# Mutating a minibinder against small ribosomal subunit protein uS15

Target, uS15: MYLTSEKKEEIFSKHGKGKNDTGSAEGQIALFTHRIAHLSEHLKTNRKDYNTERSLVMLVGKRRSLLDYLMKKDIIRYRAIVKELGLRK

Starting binder, 63 residues: EEEEEELERFARLIITYVIAKTGALDPADITKEEFEEGAREFAGDDLSEDELERLWRLFRRLQ

Predicted structure:
């Protein structure tokens, strides 16, 4: 018994309004956190690297926006990614 | 004054570092203890108590 076209349409309707899927949000947050850690370490020894500082501020802001979005959309997934990445409350 | 501008930039850098380390959504939730810990991690032992207090006051003002 194969999956029917009706099952495929059910899956697509759950996908919703053609935006990035939820797996992409957690992945981006993890990527930003990794890059943020890298840039933070660099700035400890290169305090006058204004380009890196600007990049760090940008990445922190982007991660915060995604975390805020996820918190509003699915608090359980928000708490899970915060805990997994070792971020505070 | 040039010294005042550099202190403000240093305070902003420390604030950014603390937010980056903690993942805080609202900088106002950062405690004085967390700020001081982060500042010492970033700047090491070069920070005097007076300088740390000035940086904390600047942090609160930037909120």
């Amino acid at each position: 018994m194969y999956l029917t076209s009706e099952k495929k349409e059910e899956i697509f309707s759950k996908h919703g309004k053609g935006k990035n899927d939820t797996g992409s949000a957690e992945g981006q947050i993890a990527l930003f956190t990794h890059r943020i850690a890298h840039l933070s370490e660099h700035l400890k020894t290169n305090r006058k690297d204004y380009n890196t500082e600007r990049s760090l501020v940008m990445l922190v802001g982007k991660r915060r926006s995604l975390l805020d979005y996820l918190m509003k959309k699915d608090i359980i997934r928000y708490r899970a990614i915060v805990k997994e990445l070792g971020l505070r409350k | 004054e040039e010294e005042e501008e550099e202190l403000e930039r240093f305070a902003r850098l420390i604030i950014t570092y603390v937010i980056a380390k903690t993942g805080a959504l609202d900088p106002a939730d950062i405690t004085k203890e967390e700020f001081e810990e982060g500042a010492r991690e970033f700047a090491g032992d070069d920070l005097s108590e007076d300088e740390l207090e000035r940086l904390w006051r600047l942090f609160r003002r930037l909120q």

The site on uS15 ran from a helical face carrying L43, K44, E53, L56 and V57, with R47 on the connecting loop, to a patch around R64, L67 and R88. The binder laid L13, T16 and Y17 from its first helix and F42 from its second against that face. Its loop residue L25 sat in the patch, while T22, A24, D29 and E34 surrounded the target's R88.

All structures and binding effects here are a model's plausible guesses, not measurements.

## R9W, T22D and F42R

The predicted interface for R9W/T22D/F42R was far worse than that of the starting design. The binder's F42 had rested against target L43, K44 and R47, T22 had held R88, and R9 had grazed Y50. No reliable pose emerged, but an arginine facing K44 and R47 could have replaced packing with charge repulsion.

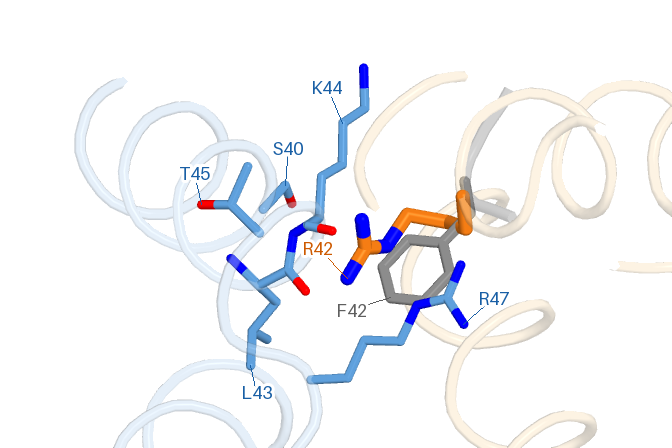
F42R is overlaid on the earlier pose near target S40, L43, K44, T45 and R47, with the old side chain gray, the new one orange and target residues blue. Dashes in these pictures mark polar contacts in a single prediction; some don't hold up in repeat predictions, and the text doesn't count them.

## L13K and F42M

With L13K and F42M, predicted binding weakened sharply. The first put a charge where leucine had packed against target E53, and the second removed the aromatic ring beside target L43. The binder could not be placed with confidence, so lost hydrophobic packing is only an inference.

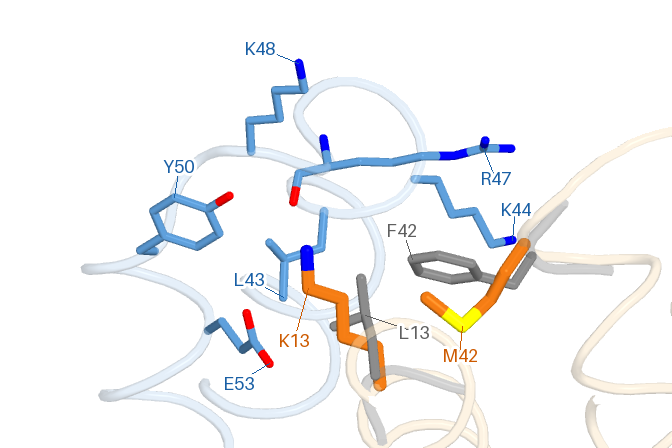
F42M and L13K are overlaid on the earlier pose near target L43, K44, R47, K48, Y50 and E53.

## R9V and E41I

For the R9V/E41I variant, computed affinity fell steeply, and the pose was uncertain. The binder's R9 and E41 had only brushed target Y50 and K44, so lost contacts explained little. Valine and isoleucine branch close to the backbone and may have destabilized their helices.

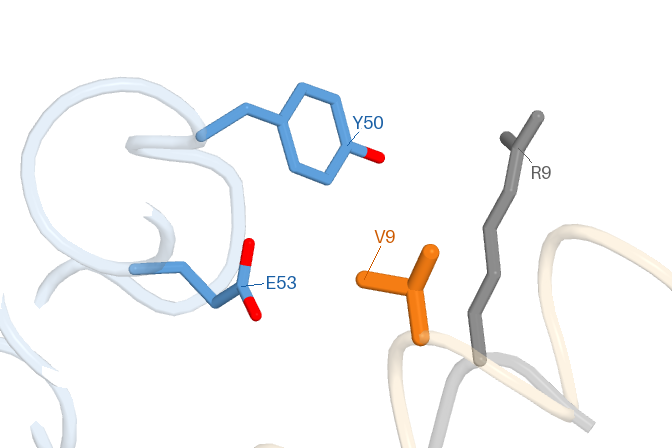
R9V is shown with target Y50 and E53.

## L13E, E41I and A43S

Relative to the best design so far, L13E/E41I/A43S was predicted to bind far worse, with no dependable pose. L13E put an acid beside target E53, and E41I removed one near target K44, both plausibly unfavorable. The binder's A43 had bonded to target R47 through its backbone, which serine could in principle also do.

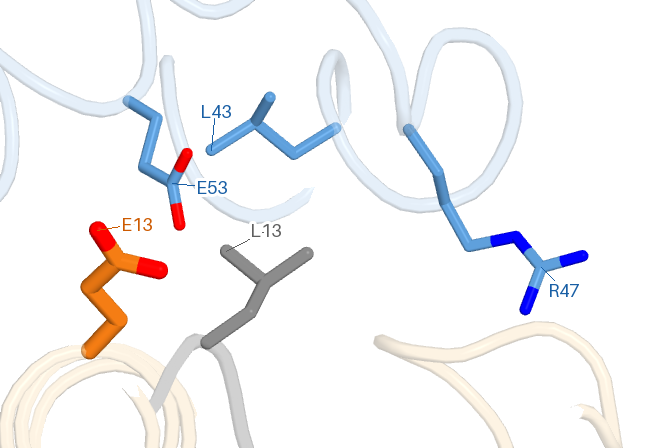
L13E is shown with target L43, R47 and E53.

## T22W, G23Q and P27Q

The modelled interface for T22W/G23Q/P27Q was worse than the starting one. At the end of the first helix, T22 had shared a backbone hydrogen bond with target R88, while G23 and P27 in the following loop made only glancing contact. The new pose was unresolved, but added bulk and the loss of glycine and proline may have reshaped this turn.

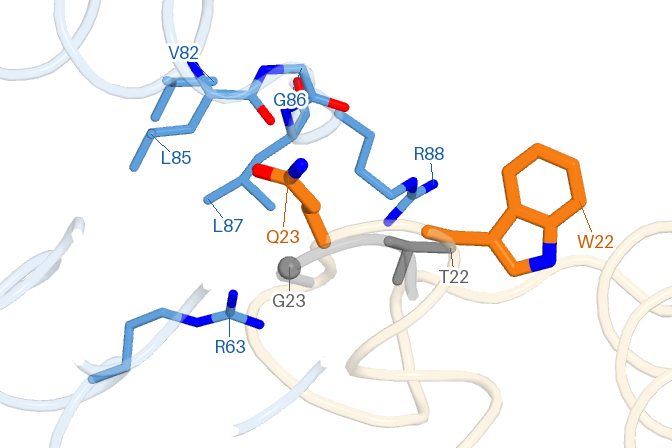
G23Q and T22W are overlaid on the earlier pose near target R63, V82, L85, G86, L87 and R88.

## Y17W and E34Y

With Y17W and E34Y, expected binding weakened. Tryptophan still covered target S40 and K44 but lacked tyrosine's hydrogen bond to K44. E34Y traded a salt bridge with target R88 for packing against K89. The binder's D29 also let go of R88, and its L25 of Y78. Aromatic bulk apparently did not make up for polar pairing.

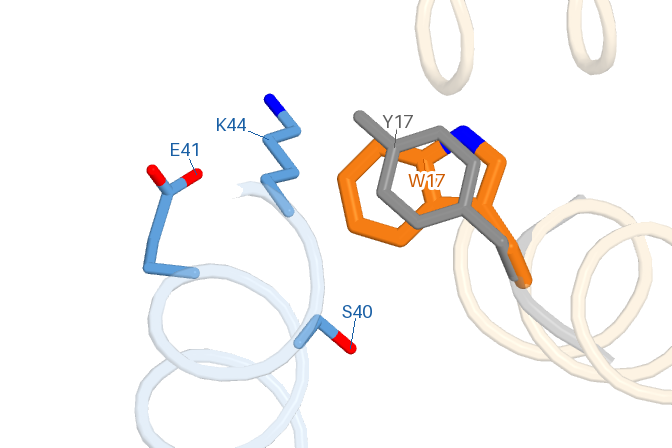
Y17W is shown with target S40, E41 and K44.

## K21Y and L25F

For K21Y/L25F, predicted affinity fell. The binder's K21 had hardly reached target L87, whereas L25 had nestled among R64, L67, M71 and Y78. A rigid ring may have fitted that patch less well than leucine, though there was no trustworthy pose to check.

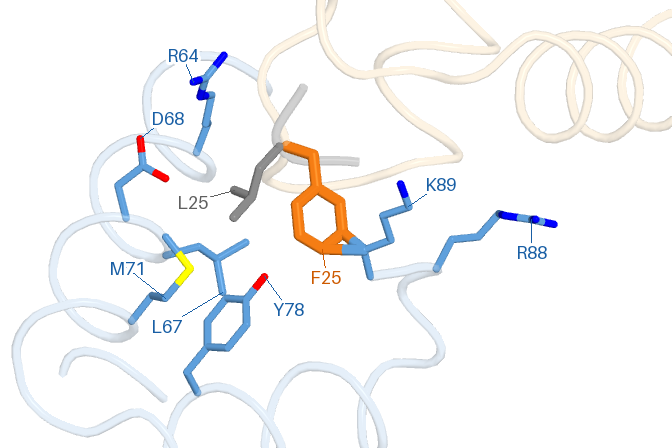
L25F is shown with target R64, L67, D68, M71, Y78, R88 and K89.

## R9V, T16I and Y17K

Compared with the starting design, R9V/T16I/Y17K was expected to bind far worse. On the first helix, R9 had skimmed target Y50, T16 had lain against L56 and V57, and Y17 against S40 and K44. The model settled on no clear pose; swapping a ring for a positive charge beside K44 was one plausible cause.

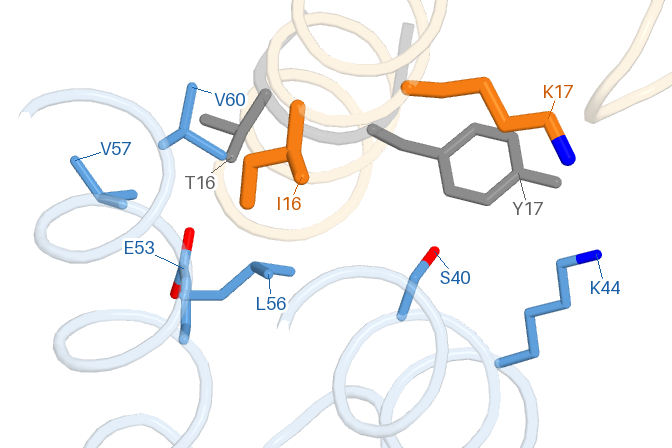
T16I and Y17K are shown with target S40, K44, E53, L56, V57 and V60.

## E1S, R9A and F10Q

The predicted interface for E1S/R9A/F10Q was better than the starting one, and all three mutations were carried forward. Neither S1 nor A9 made steady contact. Q10 only grazed target R47, where F10 had packed, and the binder's L13 now packed there instead. Helix-friendly alanine or extra room around R47 may have helped, but the effects could not be separated.

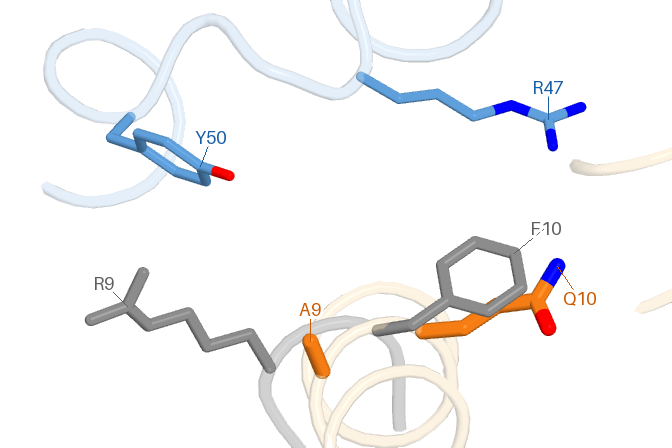
R9A and F10Q are shown with target R47 and Y50.

## A20G, D26G and A43R

With A20G, D26G and A43R, modelled binding weakened. Binder position 20 lost its backbone hydrogen bond to target R63, while positions 26 and 43 stayed marginal. Backbone bonds to R63 and R88 passed to the binder's A24 and G23, and L25 lost its bond to target R64. The glycines may have loosened the helix end and loop.

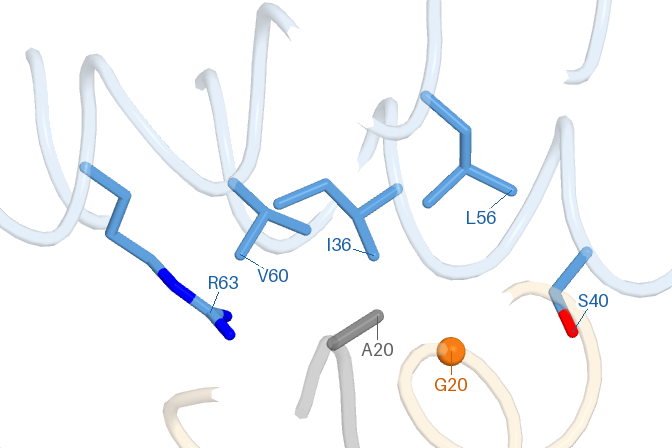
A20G is shown with target I36, S40, L56, V60 and R63.

## E2M and D29S

For the E2M/D29S variant, computed affinity rose, and both mutations were kept. Position 2 had no steady contact before or after. In the binder's loop, S29 retained the backbone hydrogen bond to target R88 and added one through its side chain. That made the small hydroxyl the likelier contributor, although it was not tested alone.

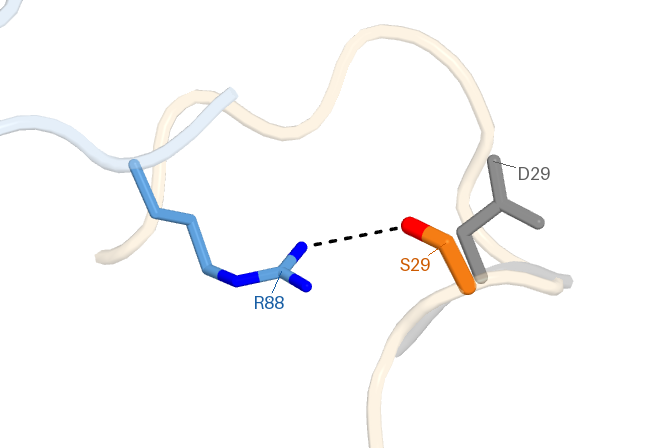
D29S is shown with target R88.

## S29W, E34W and D46W

Relative to the best design so far, S29W/E34W/D46W was predicted to bind far worse. W29 lost hold of target R88. W34 and W46 lay against R88 and R47 where the acids had formed salt bridges, and the binder's F42 slipped off R47. Even with W34 bonding to the backbone of target K89, rings seemed poor substitutes for the arginines' polar partners.

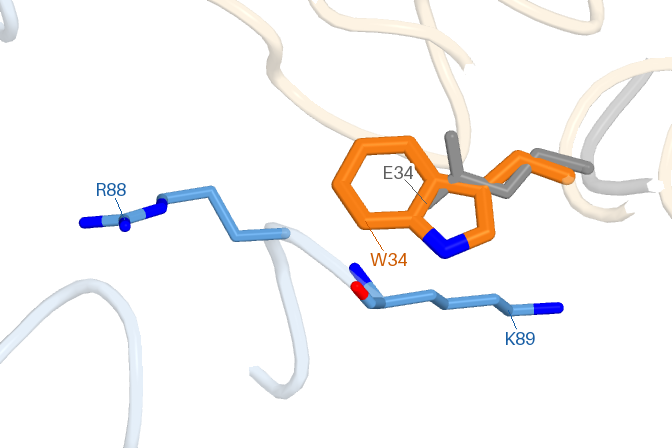
E34W is shown with target R88 and K89.

## A20M and K21H

The computed interface for A20M/K21H was far worse than that of the best design so far, and no convincing pose was found. A20 had sat close enough for its backbone to bond to target R63, so methionine may have been too long. K21's faint contact with target L87 offered little explanation.

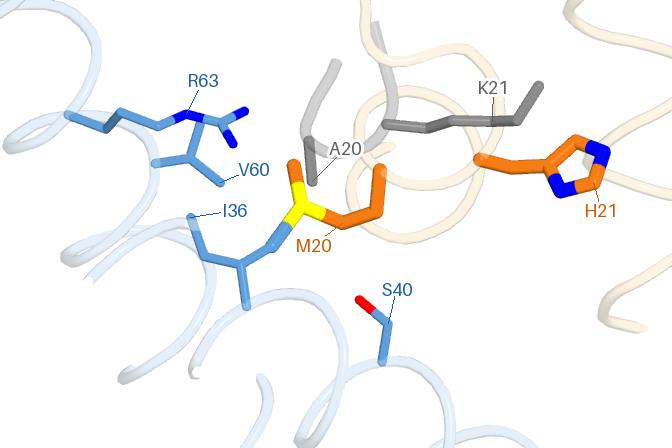
A20M and K21H are shown with target I36, S40, V60 and R63.

## L13F, I19Y and D26E

With L13F, I19Y and D26E, predicted binding weakened greatly. The binder's L13 had touched target L43, R47 and E53, whereas F13 met E53 and V57. Y19 made no lasting contact, and E26 gained a salt bridge with target R64. The pose shifted and its backbone bonds rearranged, perhaps because the ring did not fit leucine's space.

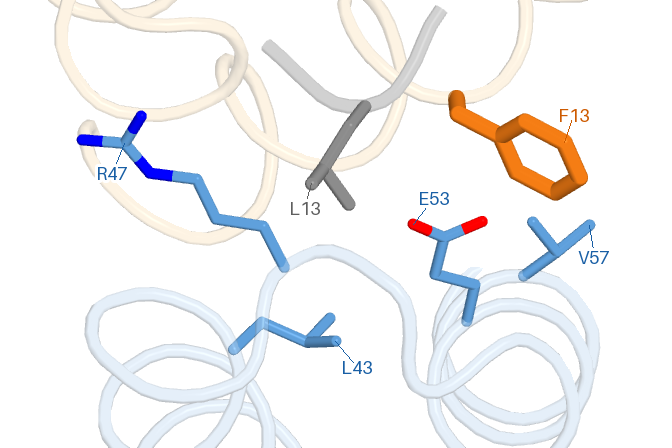
L13F is shown with target L43, R47, E53 and V57.

## T22S, G38L and E41D

For T22S/G38L/E41D, expected affinity rose, and this became the best design so far. The shorter D41 formed a salt bridge with target K44, which glutamate had scarcely touched. S22 gave up the backbone bond to target R88, and L38 made no steady contact, though it may have stabilized the second helix.

Elsewhere, the binder's E6, A9 and L13 closed around target Y50, while its L13, A20 and L25 lost contacts with R47, R63 and D68, respectively. The gains apparently outweighed the losses, but no single mutation could be credited.

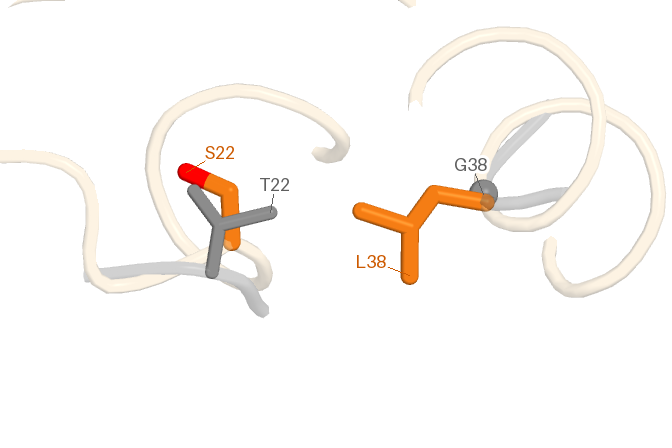
T22S and G38L are shown with the old binder laid onto the new pose and no target residue close enough to draw.

## E5A and R40K

Relative to the best design so far, E5A/R40K was predicted to bind about the same, and the pair was not kept. Neither helical position engaged the target before or after, which probably explained the tolerance.

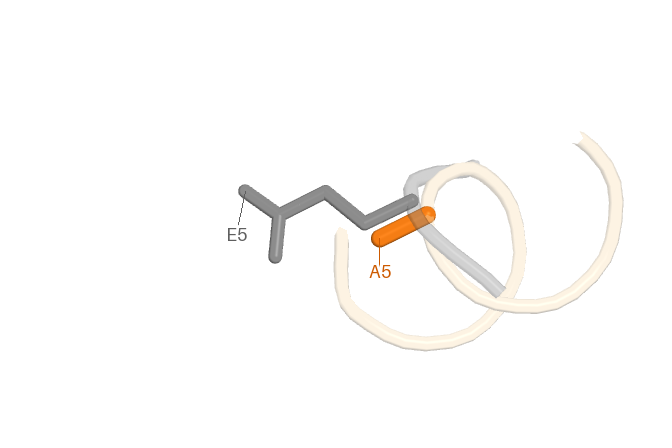
E5A is shown with no target residue close enough to draw.

## S29D and T31S

The modelled interface for S29D/T31S was worse than that of the best design so far. Restoring aspartate removed the hydrogen bond to target R88, and the binder's L25 lost its packing against L67. Position 31 stayed out of contact. This again suggested that serine's fit mattered more here than a complementary charge.

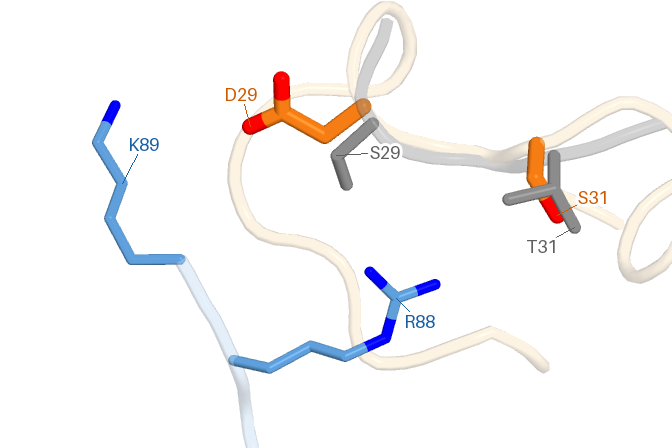
S29D and T31S are shown with target R88 and K89.

## Q10V, E34G and A43M

With Q10V, E34G and A43M, computed binding weakened sharply. Target R88 lost its salt bridge with E34 and its hydrogen bond with S29. V10 made no steady contact, and the binder's E6 and A9 came away from target Y50. New packing by M43 on target R47 and extra contacts from the binder's L25 and D26 evidently did not compensate.

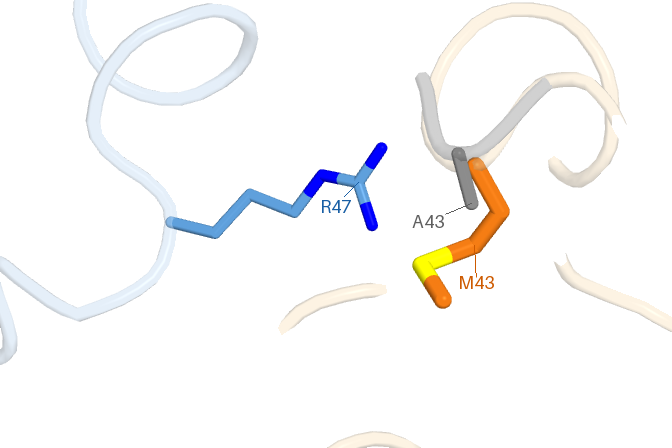
A43M is shown with target R47.

## E6K, I30M and F42I

For E6K/I30M/F42I, predicted affinity fell far below that of the best design so far. K6 lost glutamate's hydrogen bond and packing with target Y50, and the binder's A9 and L13 left that ring too. I42 reached target L43 and K44 but not R47, which L13 picked up. M30, like isoleucine, only brushed target R88, and L25 came off L67. Losing the Y50 cluster and the F42 ring were plausible causes.

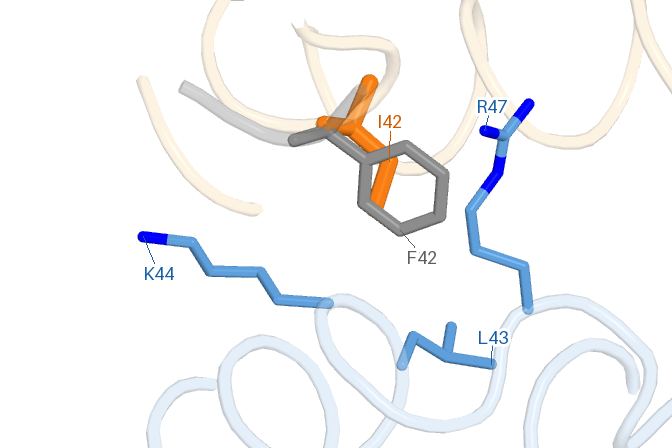
F42I is shown with target L43, K44 and R47.

## The final design and what uS15 wants

The best design overall carried E1S, E2M, R9A, F10Q, T22S, D29S, G38L and E41D. It had a confidently modelled interface and was predicted to bind far better than the start.

Final binder: SMEEEELEAQARLIITYVIAKSGALDPASITKEEFEELARDFAGDDLSEDELERLWRLFRRLQ

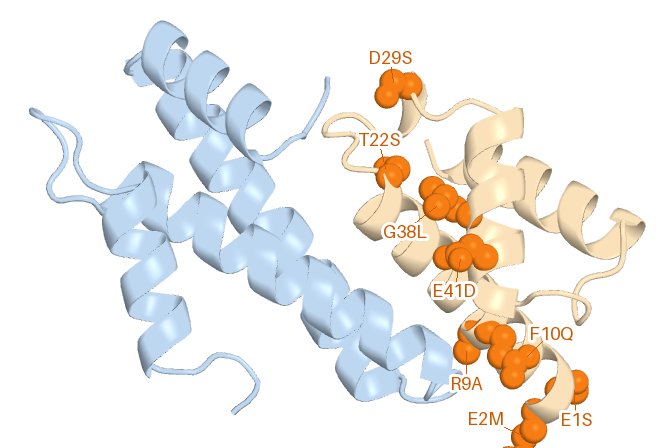
The whole final complex is shown with the target pale blue, the binder pale orange and side chains that differ from the start as orange spheres.

The predictions favored closely fitted packing. The binder's L13 lay against target L43, Y50 and E53, T16 against E53, L56 and V57, and the small A20 against L56. Its Y17 and F42 rings covered the stretch from S40 to R47, and L25 met L67, L87 and R88.

Around that core, they favored well-placed polar partners: binder E34 and S29 for target R88, D41 for K44, D46 for R47, and E6, beside a small A9, for Y50. In the final model, the binder's K21 also paired with target E41, and its loop backbone bonded to R88 at G23 and L25.

They disfavored designs that put charge or a ring at binder position 13, replaced Y17 or F42, removed the acid at 6 or 34, or added bulk or glycines around the first helix's end and the following loop. Because the mutations came in groups, each of these preferences remains an inference.